# Fitting a nanobody to a Deinococcus MerR family regulator

The binding site on this MerR family transcriptional regulator from Deinococcus poses a problem of mixed chemistry. Its helices place aromatic and aliphatic side chains beside arginines and small polar groups, so a binder has to cover greasy surface close to groups that are costly to strip of water. The binder here is a nanobody (VHH). All structures and binding effects described below are inferred by computation, not measured.

Target sequence: MDYSIDDVTRITGFSKHTLRYYERAGLLDPVDRNPSGHRRYTEMDIGRLTFLGKLRTTGMGIQDMRLYIELLRQGDHTRVDRLMMLENHHQQVLQQIAALQDALKAIEYKIDLYRKTSN

Starting nanobody: QVKLEESGGGLVQAGGSLRLSCAASGSTFSKYVMGWFRQAPGKEREFVADIDDDGSDTYYADSVKGRFTIYRDNYKNTVYLQMNSLKPEDTAVYYCNAFEVFGQPDYWGQGTQVTVSS

This is the structural model for those sequences.
């Protein structure tokens, strides 16, 4: 199944302008065109947008996301480099989770304190 | 929500220069990719330039490369478009745009007119 840019905007919620930025910035792979010259996106393209969105929302910078995609384009010989990038990001995400869990414990203590003093 | 306000448009002779400004208010400016688009009468809105959220990379339409420079000041919540060596074909309404990478829908300003006379 392939998708038009209009289909992708409906599926992802990104505007056409935003999708064109992702292409210019190297965050999307070059897309195939049909015989009429219109861009055609694949399920893999949508999956990559979804994955990059998760990397971004967990704190990966735009420059690192661009490097990851460039390495992916170069093929299997960069697999170790890509793994190292994702392992580093995995550790950063674990640190975020730990910080949130620590904050949650402090919030729970305050809630418990206020509940005990409300009556 | 971000509100964008362009300024600095006007009438200029061919070969002249203008600097457009776009002031942002609302949410945190430093998380947005900022850009400029333009629309001449009877034409579709076209891309002019973008700048990444931290200012590290810029992108330009071929028609403006070497003549226009986009830059930002995250302390002033403002993006600029320095337009040099202006040509009559640069005449358009210029629009500021903001979006967060893999985030919220983009925001647009109301536009500022640039007119380049022969």
């Amino acid at each position: 199944m392939d998708y038009s840019i209009d289909d992708v905007t409906r599926i992802t919620g990104f505007s056409k302008h935003t999708l064109r930025y992702y292409e210019r910035a190297g965050l999307l792979d070059p897309v195939d065109r049909n015989p009429s010259g219109h861009r055609r996106y694949t399920e893999m393209d949508i999956g990559r947008l979804t994955f990059l969105g998760k990397l971004r929302t967990t704190g990966m910078g735009i420059q690192d996301m661009r490097l990851y995609i460039e390495l992916l384009r170069q093929g299997d010989h960069t697999r170790v480099d890509r793994l190292m990038m994702l392992e580093n990001h995995h550790q950063q995400v674990l640190q975020q989770i730990a910080a949130l869990q620590d904050a949650l414990k402090a919030i729970e203590y305050k809630i418990d304190l206020y509940r005990k003093t409300s009556n | 929500q971000v509100k964008l306000e362009e300024s600095g448009g006007g009438l200029v002779q061919a070969g002249g220069s203008l600097r457009l400004s776009c002031a942002a208010s609302g949410s945190t400016f430093s998380k947005y990719v900022m850009g400029w688009f333009r629309q001449a009468p009877g034409k579709e809105r076209e891309f002019v330039a973008d700048i990444d959220d931290d200012g590290s990379d810029t992108y330009y339409a071929d028609s403006v490369k070497g003549r226009f420079t986009i830059y930002r000041d995250n302390y002033k919540n403002t993006v600029y478009l320095q337009m040099n060596s202006l040509k009559p074909e640069d005449t358009a309404v210029y629009y500021c745009n903001a979006f967060e990478v893999f985030g919220q829908p983009d925001y647009w300003g109301q536009g500022t007119q640039v007119t380049v006379s022969s």

Residues are numbered sequentially along each chain, not by an antibody scheme. Every swap is in the binder, and each mutant is compared with the working design, the best one so far.

## CDR loops along the target helices

D53I/G103A is predicted to be harmless but brings no clear gain. In CDR2, binder D53 forms a salt bridge with target R56, whereas isoleucine finds no steady partner. In CDR3, alanine only grazes the target, much as glycine does. Elsewhere, binder Q104 gains a hydrogen bond to the backbone of target T12, while binder D57 loses its salt bridge to target R66. Gains and losses may cancel, and neither swap is kept.

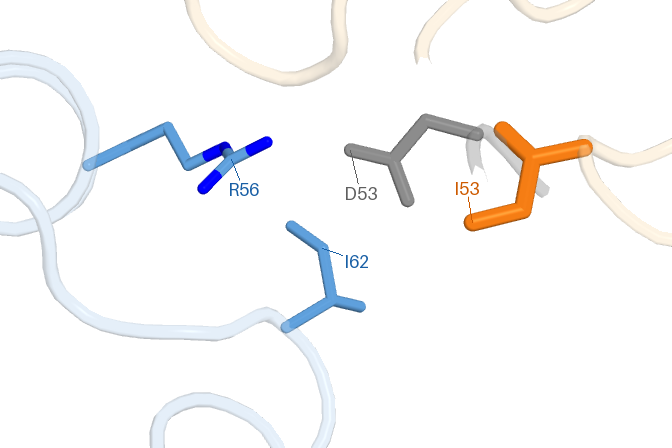
D53I is shown near target R56 and I62, with the old side chain gray, the new one orange and target residues blue. In every panel, a dashed line is a polar contact in that particular model; the discussion ignores those that don't recur across predictions.

V33E/F99N is computed to be unfavorable. In the working design, binder V33 in CDR1 and F99 in CDR3 both rest against target Y21, and the phenylalanine also covers target H17 and T18. The mutant cannot be placed reliably, so its contacts are unknown. An acid and a small amide probably make a poorer cover for the tyrosine ring, though their effects cannot be separated. The starting design stays.

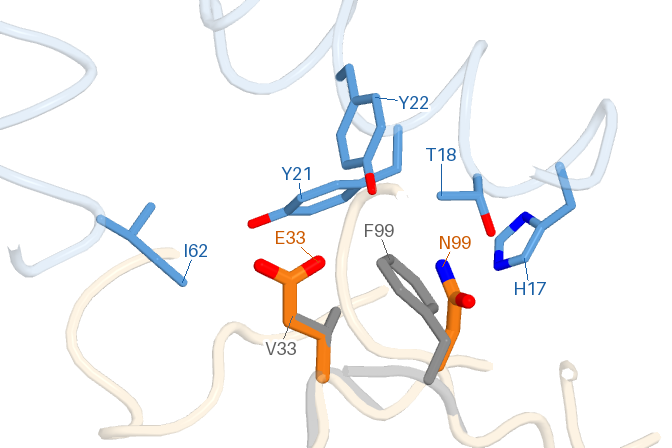
V33E/F99N is laid onto the earlier pose, beside target H17, T18 and Y21.

D53E/V101I is predicted to stabilize the complex. Binder V101 in CDR3 touches only target I62, while the larger isoleucine also reaches target Y21 and L27, and its backbone hydrogen-bonds to target R56. The longer acid at binder position 53 trades target R56 for R66 as its salt-bridge partner, and binder D52 loses its bonds to target Y21 and R66. Fuller nonpolar packing may explain the gain, but so may the rearranged charge pairs. Both swaps enter the working design.

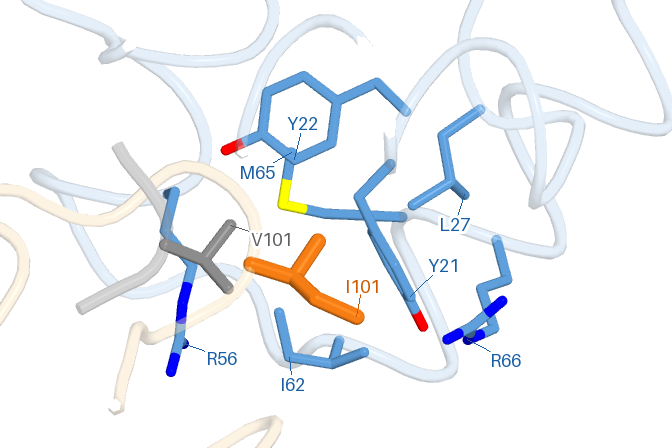
V101I is shown among target Y21, L27, R56 and I62.

## Contacts around target H17 and R24

Y59I/D106S is predicted to be very harmful and is set aside. Binder Y59 in CDR2 lies against target R24, and binder D106 in CDR3 hydrogen-bonds to target S15, H17 and T18. No dependable pose emerges for the mutant. Isoleucine lacks the flat ring that suits an arginine, and serine has less reach than aspartate and no charge, so either swap could contribute.

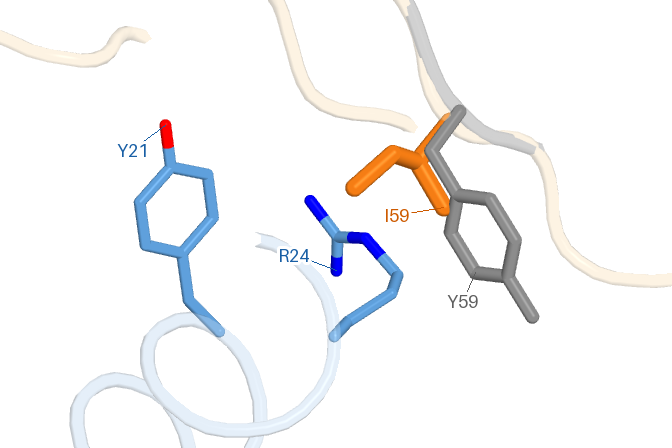
Y59I is superimposed on the earlier pose, next to target Y21 and R24.

F102Y/D106A is computed to be strongly unfavorable. Binder F102 in CDR3 occupies a largely hydrophobic pocket lined by target F14, Y22, L27, L52, R56, M65 and I69, and its backbone hydrogen-bonds to target Y22. The mutant's placement is uncertain. Tyrosine would bring a hydroxyl into that pocket, while alanine cannot make the side-chain hydrogen bonds of binder D106. Both are plausible costs, and neither swap is retained.

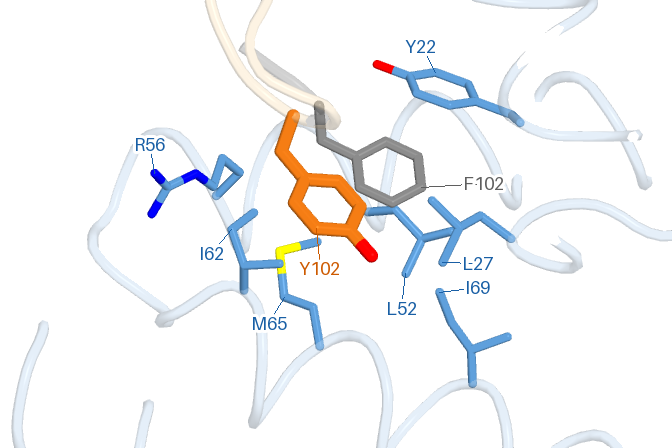
F102Y is laid onto the earlier pose among target Y22, L27, L52 and M65.

For D54E/N97H, the computed effect is favorable, and both swaps are carried forward. Binder D54 in CDR2 has no steady contact, and glutamate only brushes target Q63. In CDR3, binder N97 hydrogen-bonds to target H17, which the new histidine scarcely reaches. These local contacts do not explain the gain. It may come from a subtle reseating, since binder F47 in the framework now meets target R24, and binder Y59 extends over target Y21 and A25.

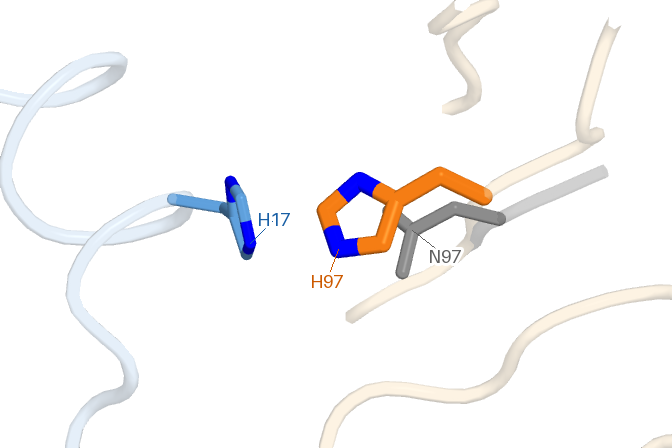
N97H is shown beside target H17.

## CDR3 and the hydrophobic pocket

E53D/F102L is predicted to destabilize the complex severely and is dropped. Binder E53, which lies against target I62, returns to its shorter starting form, and the ring of binder F102 gives way to a smaller, branched side chain. The mutant has no reliable pose. Leucine is hydrophobic but may fill the pocket poorly, although the shortened acid could share the blame.

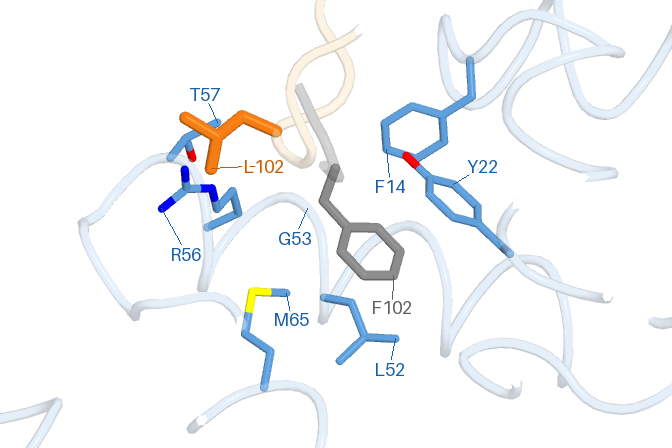
F102L is overlaid on the earlier pose, with target F14, Y22, L52 and R56.

F102Q alone is computed to be highly unfavorable. The phenylalanine it replaces contacts target F14, Y22, L27, L52, R56 and M65, and with glutamine the binder cannot be placed with confidence. This single swap ties the loss to binder position 102. The likely reason is that a flexible, polar amide neither matches the ring's shape nor finds enough hydrogen-bond partners in the pocket. Phenylalanine stays.

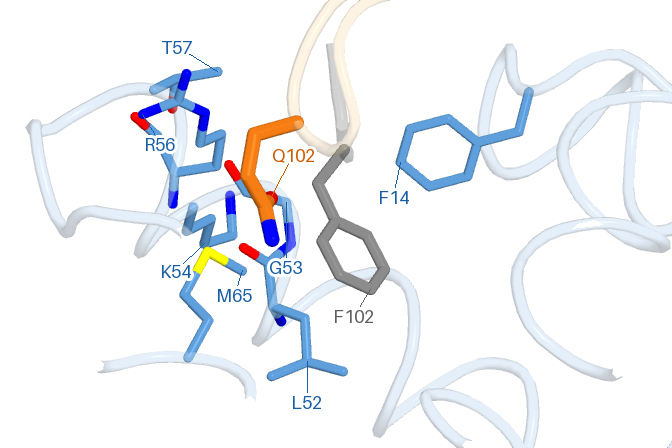
F102Q is laid onto the earlier pose, near target F14, L52, R56 and M65.

K31T/D106E is predicted to be helpful. Binder K31 in CDR1 has no lasting contact, whereas threonine settles against target I62. Glutamate at binder position 106 keeps the hydrogen bonds that aspartate makes to target S15 and T18. Binder I101 also exchanges contact with target Y21 for target R66. The added packing, the removal of a positive charge near an arginine-rich surface or the acid's longer reach could each help. Both swaps join the working design.

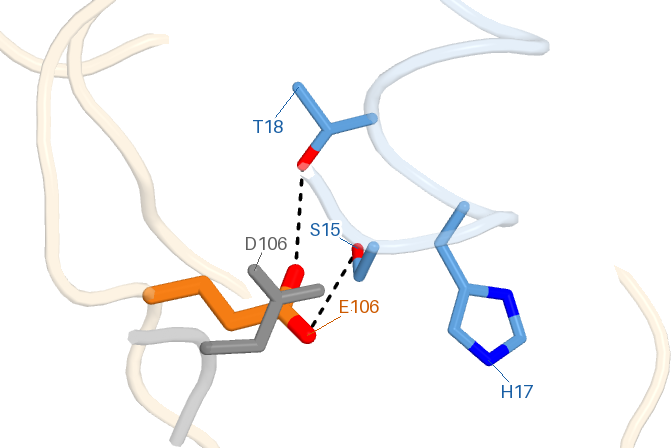
D106E is shown with target S15, H17 and T18.

With Y59W/F102Y, the complex is predicted to be greatly destabilized. Binder Y59 spans target Y21, R24 and A25, and binder F102 sits in the pocket, but no trustworthy pose shows where their replacements go. Both swaps keep aromatic character while adding bulk, which may exceed the room available. Tyrosine at binder position 102 again has a companion swap, so its own cost remains unresolved. The working design is unchanged.

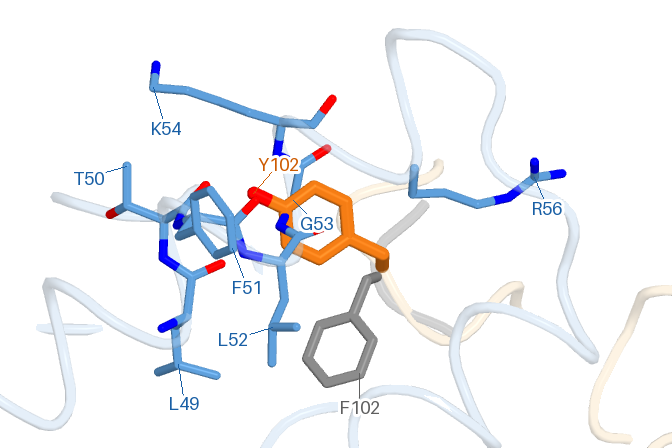
F102Y is superimposed on the earlier pose, beside target L49, L52, G53 and R56.

Y59L/F102L is computed to be unfavorable and is not kept. Leucine at binder position 59 preserves the contacts with target Y21, R24 and A25. Leucine at binder position 102, however, touches only target R56 and T57, losing the hydrophobic pocket contacts and the backbone hydrogen bond to target Y22. The whole binder shifts, and its E53 pairs with target R56 in place of R66. This suggests that leucine does not hold CDR3 in the pocket as phenylalanine does, though both swaps may influence the shift.

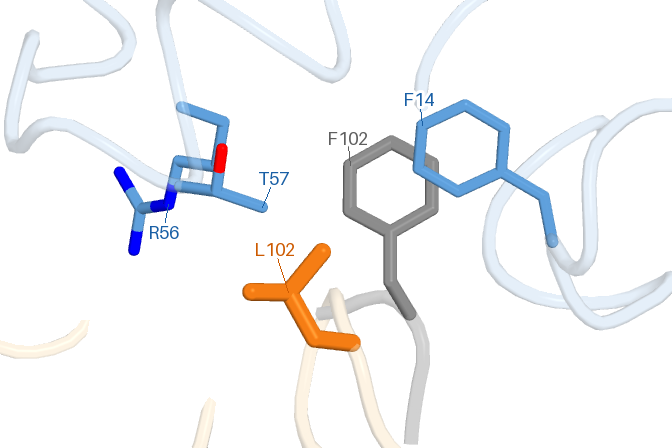
F102L is shown with target F14, R56 and T57, with the old binder laid onto the new pose.

G103S is predicted to stabilize the complex and becomes part of the working design. This CDR3 position directly follows binder F102, and both glycine and serine only skim target F14, Y22 and R56. The gain belongs to this swap, but the contacts do not account for it. One possibility is that serine, with less backbone freedom than glycine, helps the loop hold its bound shape.

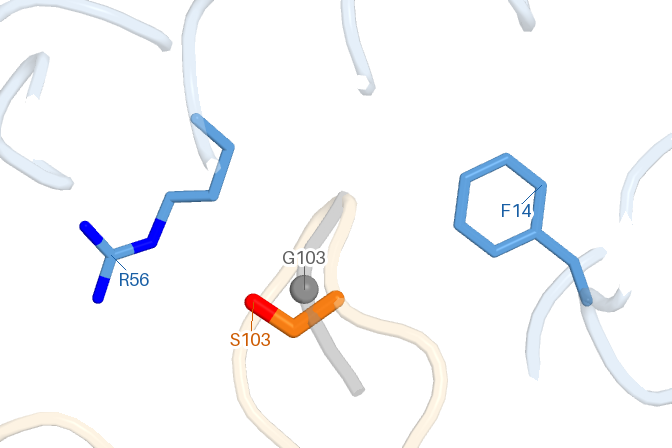
G103S is shown near target F14 and R56.

E53P/I101W is predicted to be severely harmful. Binder E53 lies against target I62 and forms a salt bridge with target R66, while proline makes only glancing contact with that arginine. Binder I101 contacts target Y22, L27, I62 and R66, whereas tryptophan meets target Y21, R66 and I69. Binder E54 picks up a salt bridge to target R66, apparently without making up the loss. The bulky ring may fit poorly, or proline may strain CDR2. Both swaps are discarded.

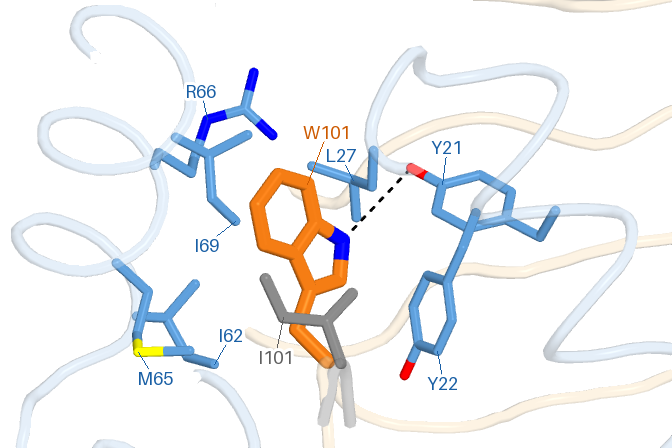
I101W is shown among target Y21, Y22, L27, I62, R66 and I69.

## Target Y21 and the surrounding arginines

V33T/D50E is computed to be strongly unfavorable and is not adopted. Threonine at binder position 33 still touches target Y21. In CDR2, glutamate at binder position 50 keeps both the contact with target Y21 and the salt bridge to target R24. Elsewhere, binder I101 loses target R66 and binder E54 gains a hydrogen bond to target Q63. Such modest changes do not explain so large a loss, although added polarity or crowding beside the tyrosine might.

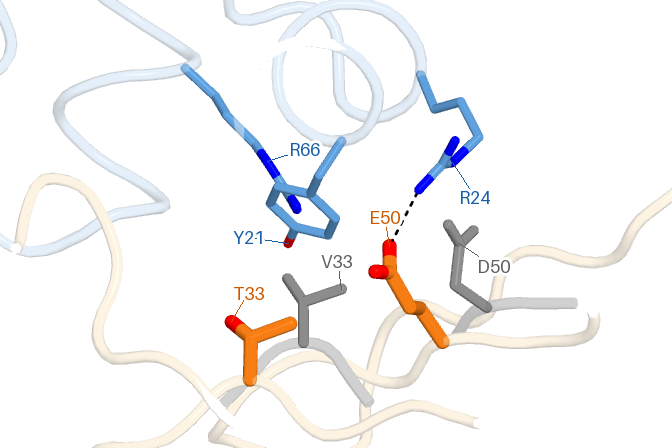
V33T/D50E is shown with target Y21, R24 and R66.

The single swap E100L is predicted to destabilize the complex. Binder E100 in CDR3 forms a salt bridge with target R56, whereas leucine leans on target I62. Binder Y59 also loses touch with target Y21. The new nonpolar contact seems to be worth less than the charge pair it replaces, so glutamate is retained.

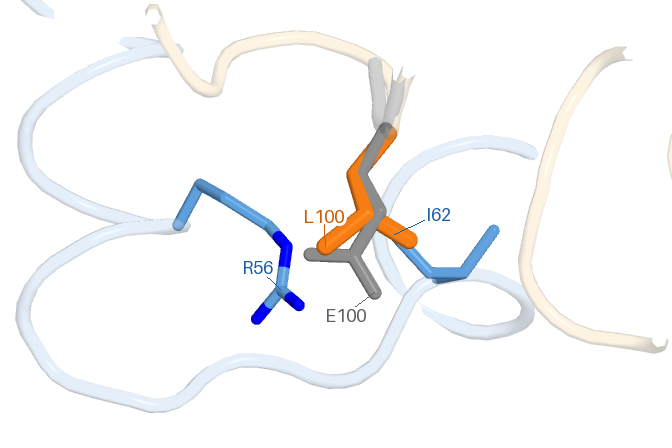
E100L is shown beside target R56 and I62.

For E53L/F99D, the computed effect is very unfavorable. Leucine cannot reproduce the salt bridge from binder E53 to target R66, and aspartate puts a charge where binder F99 covers target T18 and Y21. Without a reliable pose, the explanation is tentative: the mutant removes an acid that has a partner and adds one where it may be buried without one. Neither swap is carried forward.

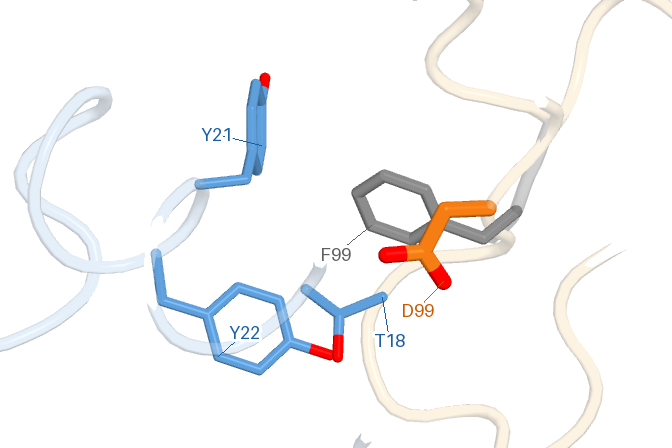
F99D is overlaid on the earlier pose, next to target T18, Y21 and Y22.

D52Y/F102V is predicted to be highly harmful, leaving the working design as it is. Binder D52 in CDR2 only grazes target Y21 and R66, while binder F102 fills the pocket. The mutant's contacts cannot be assigned with confidence. Valine is probably too short to replace the ring, in keeping with the other swaps at that position, but the large new tyrosine could also crowd the interface.

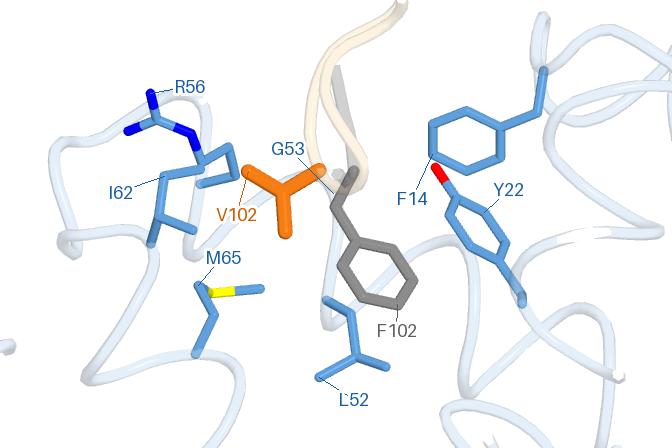
F102V is laid onto the earlier pose among target F14, Y22, L52 and M65.

## The interface as a whole

The best design is K31T/D53E/D54E/N97H/V101I/G103S/D106E. Its binding is computed to be far more favorable than that of the starting nanobody, and its interface is predicted with confidence.

Final nanobody: QVKLEESGGGLVQAGGSLRLSCAASGSTFSTYVMGWFRQAPGKEREFVADIDEEGSDTYYADSVKGRFTIYRDNYKNTVYLQMNSLKPEDTAVYYCHAFEIFSQPEYWGQGTQVTVSS

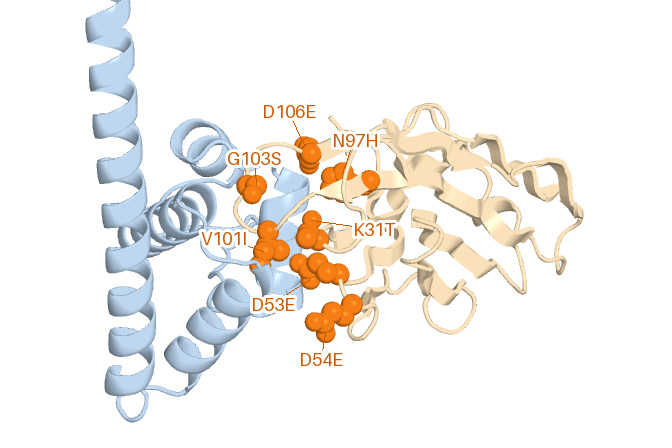
The final complex is shown with the target pale blue, the binder pale orange and side chains that differ from the start as orange spheres.

The predictions favor a hydrophobic center built on CDR3. Binder F102 fills the pocket around target F14, Y22, L27, L52 and M65, and every mutant that replaces it fares worse, though only glutamine is tested alone. Beside it, a medium-sized branched side chain, binder I101, suits target L27 and I62. Target Y21 is best covered by binder V33 and the rings of binder Y59 and F99. From the binder framework, F37 and W108 rest on target H17, and F47 on target R24.

Around that center, the predictions favor acids with defined partners: binder D50 for target R24, binder E53 for target R66, binder E100 for target R56 and binder E106 for target S15. They also prefer serine to glycine at binder position 103, next to the hydrogen bond from binder Q104 to the backbone of target T12. They argue against polar replacements in the hydrophobic center, resizing the ring in the pocket, and giving up a paired acid for a nonpolar side chain. Even conservative swaps beside target Y21 call for caution, since a mutant can keep its local contacts and still be predicted to bind far less well.